# Redesigning a nanobody against a TatD family deoxyribonuclease

Our target is a TatD family deoxyribonuclease from Bacteroidales.

Target sequence: MIDSHSHIYSAEFDADRDQVVRRAREAGVTHVILPNENLASLERLAAMHERWPGYVSMTIGLHPEEIGPDYEHELEAMHRKLLAAAACRYVAVGEIGIDLYWDASRRDEQMQALDTQLHWCKEAGIPFIMHCRKGLDECLAVLDNFGEPLPRGVFHSFTGTAAQVEAVRRRGDFYFGVNGIVTFKKSDVPALLPVIGLERILLETDSPYLAPVPKRGTRNESCNIPLVAACVARHLGVSVDEVERATDAGVRDLFFNRREVPHYAGGHDD

Starting nanobody, numbered sequentially rather than by an antibody scheme: QVQLVETGGGLVQPGGSLRLSCTASGFDVEDHDMTWYRQAPGKQRELVAVIVDEDNLTNYTDSVRGRFTISRDNTKNMVYLQMNSLKPEDTAVYYCNVVGRRSWGQGTQVTVSS

A model of the two together, with the target as the first chain:
């Protein structure tokens, strides 16, 4: 199984990060995608990639909640890093998008930054990882005004309506991230699963956030992916093996252009 | 505008007790998983306690389990951390937050010293 969205590089894991990775491997998680947040966190992604070669994949992008007064300079610095990078160093431009839930004061800056970073996808030939919270209309407006064929991508942690799934799908053949929210008592995400369809679902944790039932209230980690997969399997009336095969194939298709997903190449004593 | 304000910190002797308060505005605490974090000098911020929005389930980091209690008052839009049997290693700035929010308040200083 693959965790398509984890911030395991974050400071919340500094005390036990290697043990968190070992638990994920023991649980059958074979690869983890690391969505970037800002320029400063790229060093943390690079350290993870060096420590766990072939187990984690790097991304590059400016998260909508990280848009501050100096965001244009930060975008320029990250763009230079992307242009200088060897092929396949970054598997996606992410985490990018719109978040108007906590602070809407930078709505226009978020939309401008999203447009800029979508152009990076086209330049580098890599997909996007979209964060969208109370901003889907703004996100779709940026996509509609893009002016050329859209890059491929995933809408991470999708919690919208069936009509919103269809609105996204009318713009392109996108994937949808499903995390621990699917297990929550009050969640409407289970009803979205047949609308999305198994072939367009990617499994994720959004670690350290959103621990699935029965792990609610703990720091989330990628070892909880099997709980998400089991919940998806139950609601779709399919086996866990079918969920694993379809979602792993989706990760390979989106982030690796159907190439083999990298394997951990570390020492025997890790 | 979302705001969380921590209060109730202070100086206390080992074995003492303290109650922290978190006043929320711009959202309802009953609709969210609410947390307390702490940051000791020279250390990273760490999770201390969480109260989930469903059934008021609680969880704690091992070092405080059985000593600290998180609770909330939905009518006052407040979250609390009752800290009992305090130890010098509990000395930190304590922060209240909502799960998924990346911004932090000023926090409240707790100092456990003889």
């Amino acid at each position: 199984m693959i965790d398509s969205h984890s911030h395991i590089y974050s400071a919340e894991f500094d005390a036990d990060r290697d043990q968190v990775v070992r638990r994920a491997r023991e649980a059958g998680v074979t690869h983890v995608i690391l969505p970037n947040e800002n320029l400063a966190s790229l060093e943390r992604l690079a350290a993870m990639h060096e420590r766990w070669p072939g187990y984690v994949s790097m991304t590059i992008g400016l998260h909508p909640e990280e848009i501050g007064p100096d965001y244009e300079h930060e975008l320029e610095a990250m763009h230079r890093k992307l242009l200088a990078a060897a092929a396949c160093r970054y598997v996606a431009v992410g985490e990018i998008g719109i978040d108007l839930y906590w602070d809407a004061s930078r709505r226009d800056e978020q939309m401008q930054a999203l447009d800029t970073q979508l152009h990076w996808c086209k330049e580098a030939g890599i997909p996007f990882i979209m964060h969208c919270r109370k901003g889907l209309d703004e996100c779709l407006a940026v996509l509609d005004n893009f002016g050329e064929p859209l890059p491929r991508g995933v809408f991470h942690s999708f919690t919208g309506t069936a009509a919103q799934v269809e609105a996204v799908r009318r713009r392109g053949d996108f994937y949808f991230g499903v995390n621990g929210i699917v297990t929550f008592k009050k969640s409407d995400v289970p009803a979205l699963l047949p609308v999305i369809g198994l072939e367009r679902i990617l499994l994720e944790t959004d670690s350290p956030y959103l621990a699935p039932v029965p792990k609610r209230g703990t720091r989330n980690e990628s070892c909880n992916i099997p709980l998400v997969a089991a919940c998806v399997a139950r609601h779709l009336g399919v086996s866990v093996d079918e969920v694993e095969r379809a979602t792993d194939a989706g990760v390979r298709d989106l982030f690796f252009n159907r190439r083999e997903v990298p394997h951990y190449a570390g020492g025997h004593d890790d | 505008q979302v705001q969380l304000v921590e209060t109730g910190g202070g100086l206390v002797q080992p074995g003492g007790s303290l109650r922290l308060s978190c006043t929320a505005s711009g959202f309802d605490v009953e609709d969210h998983d609410m947390t307390w974090y702490r940051q000791a000098p020279g250390k990273q911020r760490e999770l201390v306690a969480v109260i989930v929005d469903e059934d008021n389930l609680t969880n704690y980091t091992d070092s405080v389990r059985g000593r600290f209690t998180i609770s909330r008052d939905n009518t006052k839009n407040m979250v609390y951390l009752q800290m009992n049997s305090l130890k010098p290693e509990d000395t930190a700035v304590y922060y209240c937050n909502v799960v998924g929010r990346r911004s932090w308040g000023q926090g409240t200083q707790v100092t456990v010293s003889s």

Nobody has measured binding here; every structure and outcome you will meet is a computed prediction.

## Round 1: E54N and G100Y

We begin with E54N and G100Y, whose predicted effect on binding is about neutral. In the binder's CDR2, E54 forms a salt bridge with target R216 and hydrogen bonds to the backbone of target K185 and K186; asparagine only rests against K186. In CDR3, glycine hardly touches the target, whereas tyrosine reaches its D206, Y209 and L210. Gain and loss may cancel, and we keep the starting design.

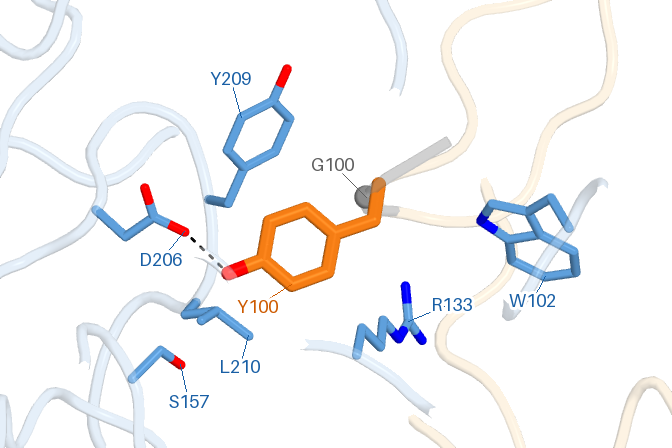
G100Y near target D206, Y209 and L210, with the old side chain gray, the new one orange and target residues blue. Each close-up shows one of several predicted models, with close polar atoms joined by dashes; the text follows the consensus of the predictions, so the two can differ.

## Round 2: D55L, N59D and R102L

With D55L, N59D and R102L, predicted affinity falls sharply, and the binder has no reliable placement. Leucine cannot replace the salt bridges from D55 to target K185 or from R102 to target E37, and N59D puts a charge beside target G217. Any of these could be responsible.

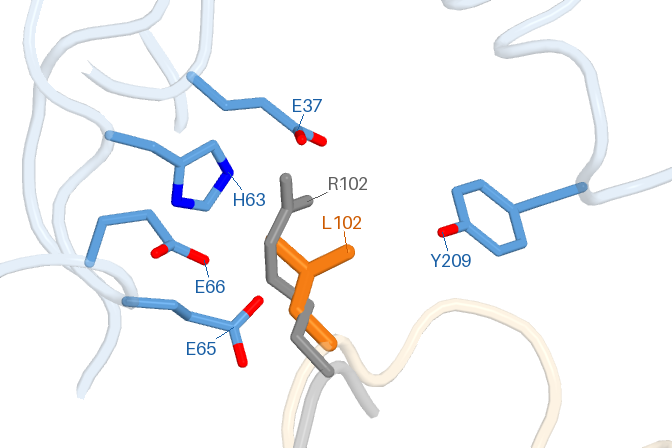
R102L with target E37, H63, E65 and E66.

## Round 3: D55K and G100F

D55K with G100F is predicted to destabilize the complex severely. No dependable arrangement emerges, so we can only infer why. Lysine puts a positive charge where aspartate paired with target K185, a likely repulsion, although the new phenylalanine may also contribute.

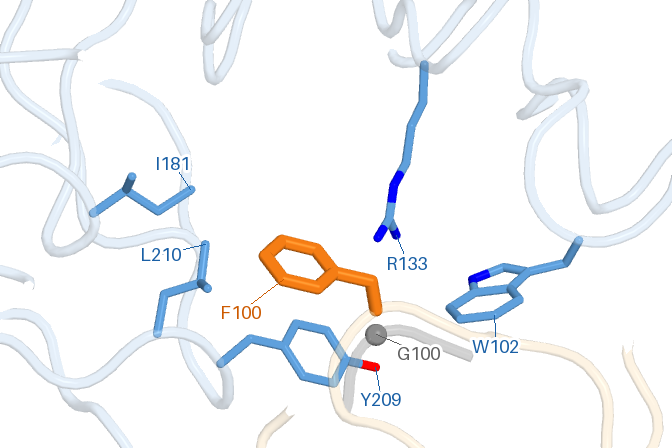
G100F among target W102, Y209 and L210.

## Round 4: E54Q and G100M

After E54Q and G100M, modelled binding remains comparable. Glutamine hydrogen bonds to target K186 but gives up the salt bridge to R216, while methionine adds nonpolar contact with target Y209 and L210. This looks like another even trade, and the starting design stays.

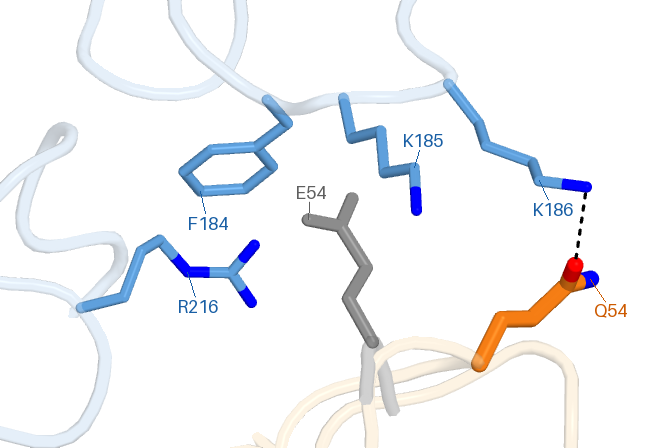
E54Q beside target K185, K186 and R216.

## Round 5: H32N and V52D

The predicted effect of H32N and V52D is a large reduction in binding, with no convincing fit. The binder's H32, in CDR1, had hydrogen bonded to target Y101, and V52 had leaned against target R216. Losing the ring could hurt, as could charging a nonpolar contact.

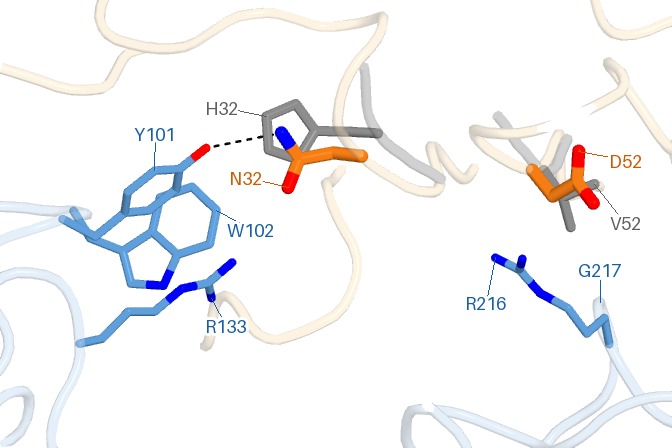
H32N and V52D with target Y101, W102 and R216.

## Round 6: D33Q and D53W

For D33Q with D53W, expected affinity drops steeply, and the binder's position becomes uncertain. Both aspartates had formed salt bridges with target R216. Removing two of that arginine's partners, while adding a bulky ring, plausibly disrupts the site.

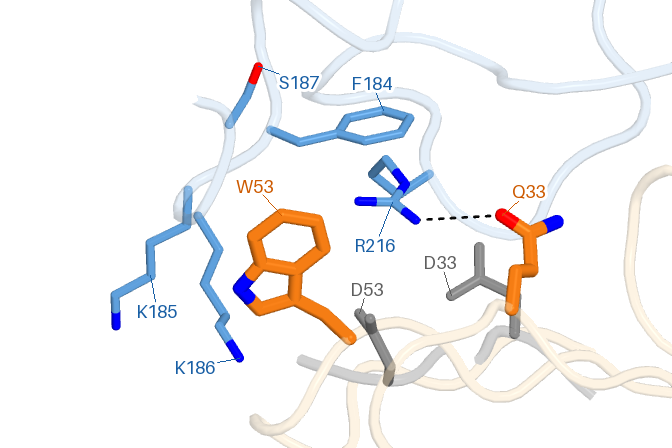
D53W and D33Q around target K185, K186 and R216.

## Round 7: V52T and V99T

V52T and V99T are predicted to stabilize the complex. Threonine keeps valine's branched shape and adds a hydroxyl. T52 still lies against target R216, while T99 loosens the contact with target Y209. Elsewhere, the binder's N59 gains a hydrogen bond to the backbone of target G217, and its Y37 loses one to target E12. These mixed shifts offer no clear explanation, but this becomes the best design so far.

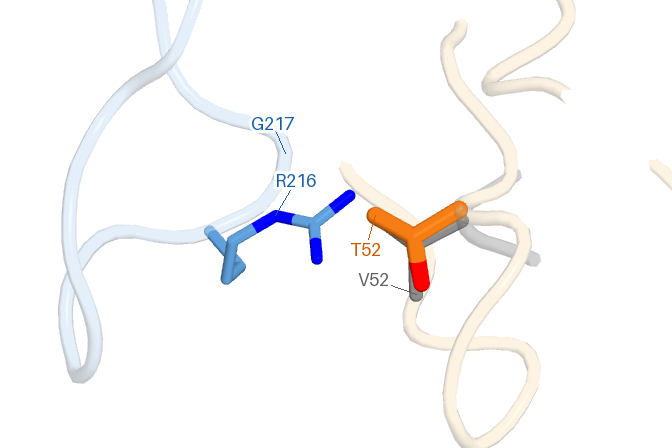
V52T next to target R216 and G217.

## Round 8: H32E, D53S and R102H

After H32E, D53S and R102H, computed binding improves. E32 keeps the hydrogen bond to target Y101 and adds a salt bridge with target R133. S53 surrenders a salt bridge and only grazes target R216. At 102, arginine's salt bridges to target E37, E65 and E66 give way to a histidine that nestles against those residues and H63, hydrogen bonding to E65 and E66. The new charge pair and the ring's fit may outweigh the losses. We carry all three changes forward.

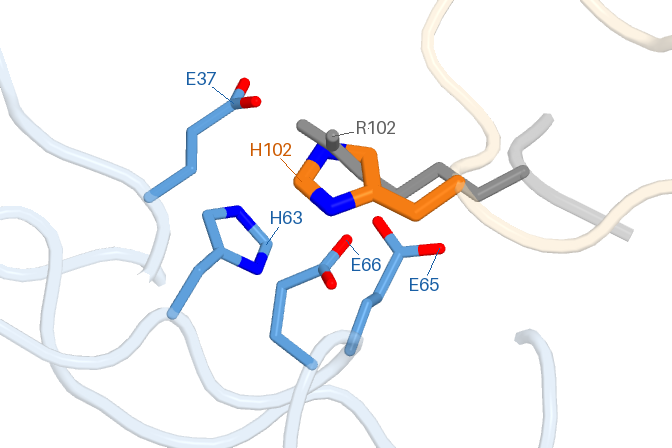
R102H among target E37, H63, E65 and E66.

## Round 9: L57P and T58P

The predicted effect of L57P and T58P is an improvement. Leucine only brushed target R216, threonine had no lasting contact, and neither proline has one. Nearby, though, the binder's E54 regains contact with target F184 and K185, including a backbone hydrogen bond, while letting go of K186. Proline restricts the backbone, so the pair may hold CDR2 in a useful shape. Both join the best design so far.

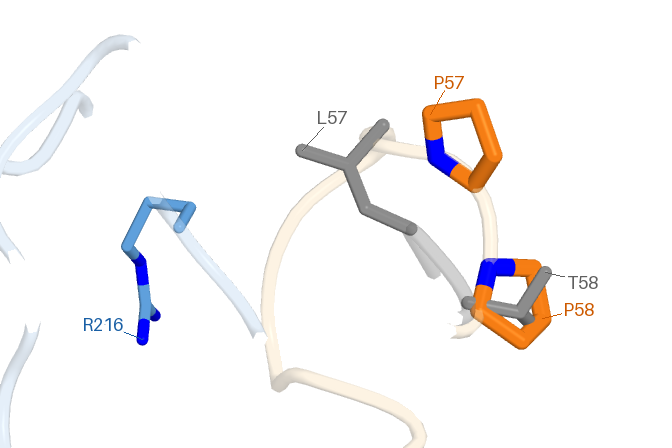
L57P and T58P with target R216.

## Round 10: V50I, G100K and S103G

With V50I, G100K and S103G, predicted affinity falls a long way. Isoleucine presses closer to target G217, lysine meets target Y209, and position 103 still has no steady partner. The binder's R101 gains a salt bridge to target E37, but S53 and E54 lose their hydrogen bond and salt bridge to target R216. The new contacts seem to come at the expense of more valuable ones.

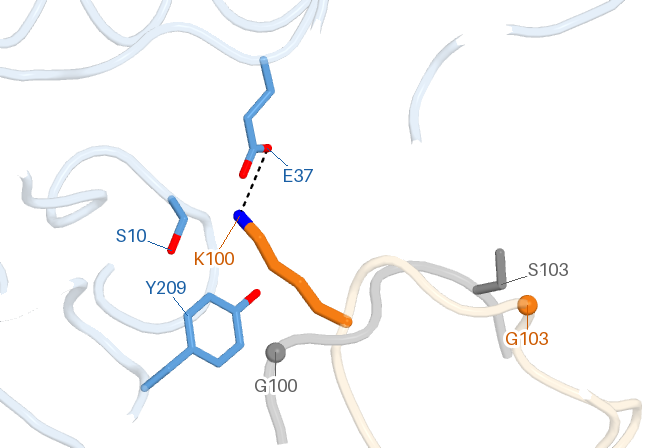
G100K and S103G with target S10, E37 and Y209, the old binder laid onto the new pose.

## Round 11: E32D and H102R

E32D with H102R is predicted to destabilize the complex. The shorter aspartate keeps its bonds to target Y101 and R133 but no longer lies snugly against Y101. Arginine restores salt bridges to target E37 and E65, yet loses histidine's hydrogen bond to E66. The binder's F27 also leaves target W102. Notice that extra salt bridges need not win; fit may matter more here.

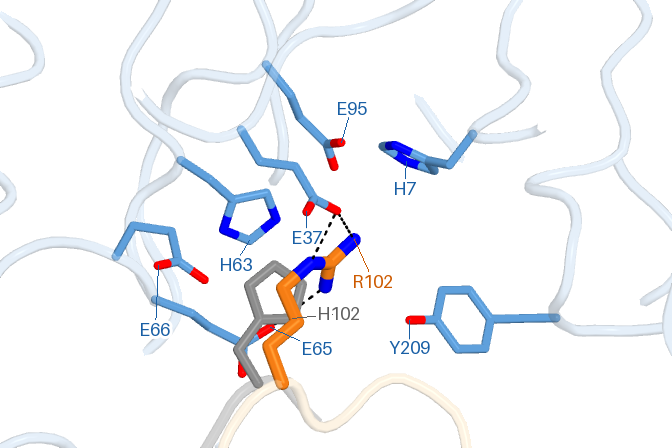
H102R among target E37, H63, E65 and E66.

## Round 12: T52D, E54M and G100S

After T52D, E54M and G100S, modelled binding deteriorates badly, leaving no trustworthy placement. Methionine cannot reproduce E54's salt bridge to target R216, and aspartate replaces the threonine resting on that same arginine. Those seem likelier causes than serine at the lightly engaged position 100.

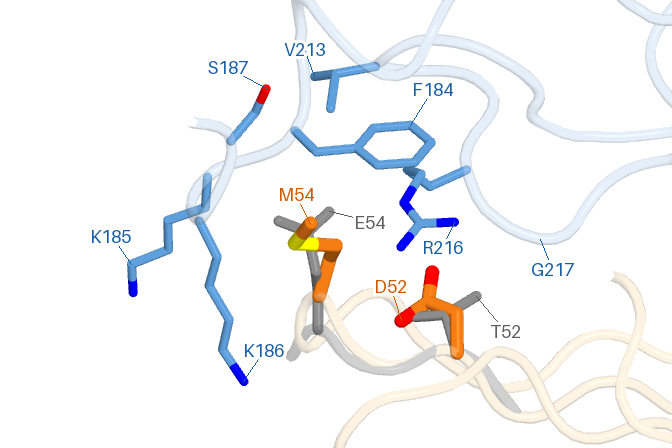
E54M and T52D near target F184, K185 and R216, the variant laid onto the earlier design's pose.

## Round 13: E54Q and G100Y

The predicted effect of E54Q and G100Y is a large reduction in binding. Tyrosine again reaches target Y209 and L210. Glutamine keeps target F184 and the K185 backbone but loses R216, as does the binder's S53. Remember that each change appeared earlier in a neutral pair. Perhaps, with D53 now gone, the charge at 54 is harder to spare.

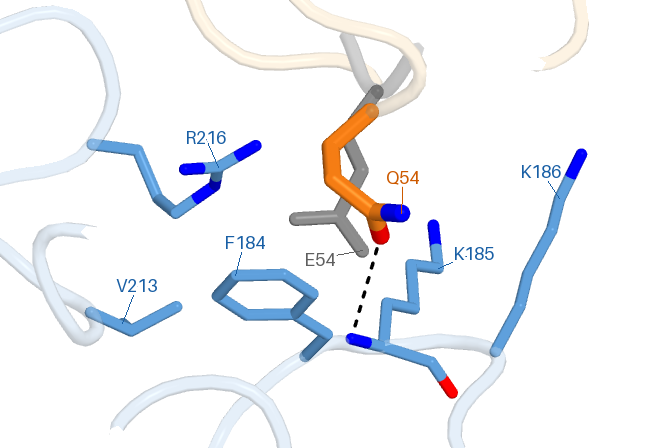
E54Q beside target F184, K185 and R216.

## Round 14: T52D and N56I

For T52D with N56I, expected affinity falls heavily. Aspartate touches target R216 without forming a salt bridge, and isoleucine cannot make asparagine's hydrogen bond to that arginine's backbone. The binder's S53 and E54 lose their bonds to it too. An acid near an arginine apparently needs the right geometry to help.

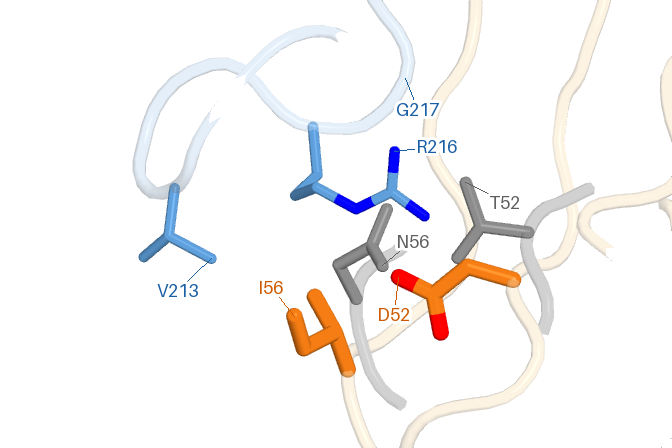
T52D and N56I near target V213, R216 and G217.

## Round 15: D33Y and N59D

D33Y and N59D are predicted to destabilize the complex greatly, and the binder finds no settled position. Tyrosine removes a salt bridge to target R216. Aspartate, unlike asparagine, has no side-chain hydrogen to donate, which may cost the bond to the backbone of target G217.

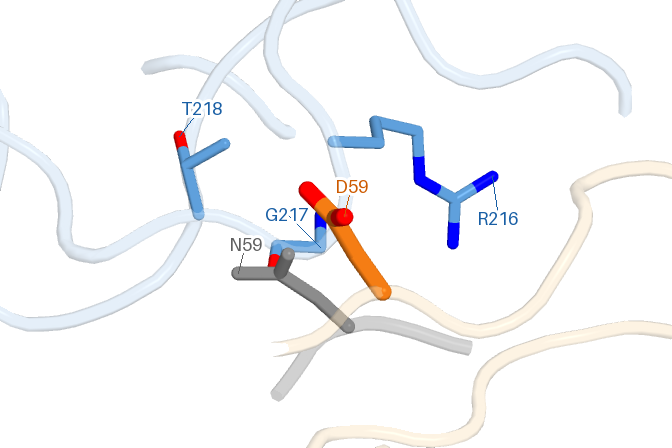
N59D beside target R216, G217 and T218.

## Round 16: N56D and V98I

After N56D and V98I, computed binding deteriorates. Aspartate touches target R216 but loses the backbone hydrogen bond, suggesting that 56 needs a donor. Isoleucine meets target W102 as valine did, yet the binder's F27 loses that tryptophan, possibly through crowding.

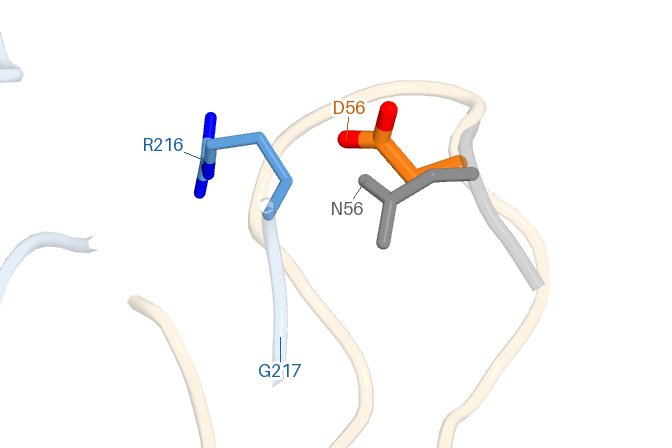
N56D next to target R216 and G217.

## Round 17: F27V, D33N and S53M

The predicted effect of F27V, D33N and S53M is a large reduction in binding, with no credible arrangement. Valine shrinks the side chain that met target W102, while the other changes remove the charge and the hydroxyl that held target R216. We cannot separate their contributions.

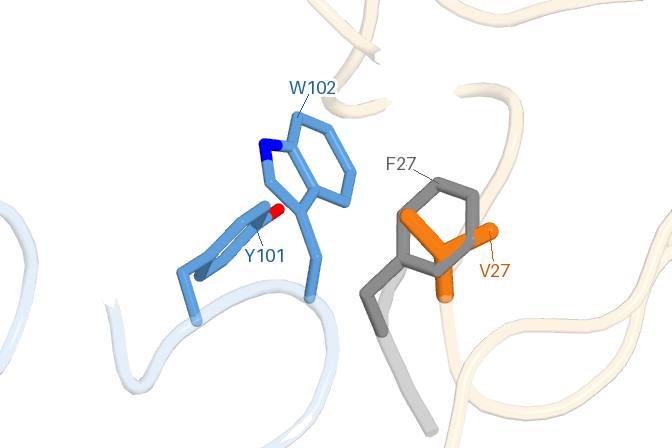
F27V with target Y101 and W102.

## What this target wants

The best design overall comes from round 9. It carries H32E, V52T, D53S, L57P, T58P, V99T and R102H, and is predicted to bind far better than the start.

Final sequence: QVQLVETGGGLVQPGGSLRLSCTASGFDVEDEDMTWYRQAPGKQRELVAVITSEDNPPNYTDSVRGRFTISRDNTKNMVYLQMNSLKPEDTAVYYCNVTGRHSWGQGTQVTVSS

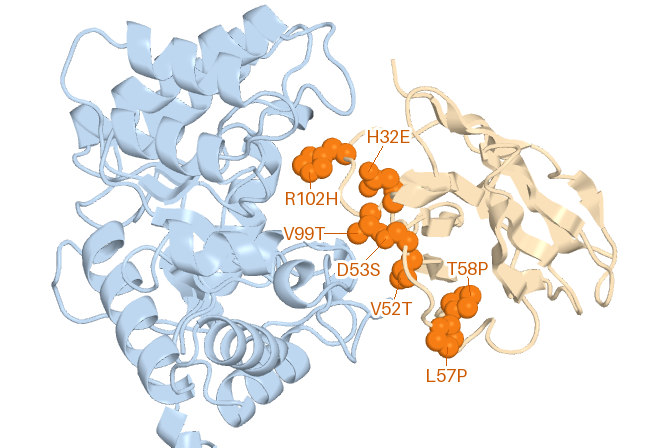
The whole final complex, target pale blue and binder pale orange, with side chains that differ from the start as orange spheres.

Because changes always came in groups, our lessons about single positions are inferences. Above all, the predictions favor surrounding target R216: acids at binder positions 33 and 54, threonine at 52 and serine at 53. They also favor D55 facing target K185, asparagines at 56 and 59 bonding to the backbone of target R216 and G217, and prolines at 57 and 58, which may shape the loop.

Elsewhere, they favor glutamate at 32 for target Y101 and R133, and histidine at 102 against target H63 and its neighboring glutamates. Target W102 is met by the binder's V2, F27, V98 and R101, target Y209 by T99, and target E12 by Y37.

The predictions argue against replacing D33 or D55, and against aspartate at 52, 56 or 59. No variant that enlarges G100 comes out ahead, so avoid chasing contacts there at the cost of the bonds to target R216.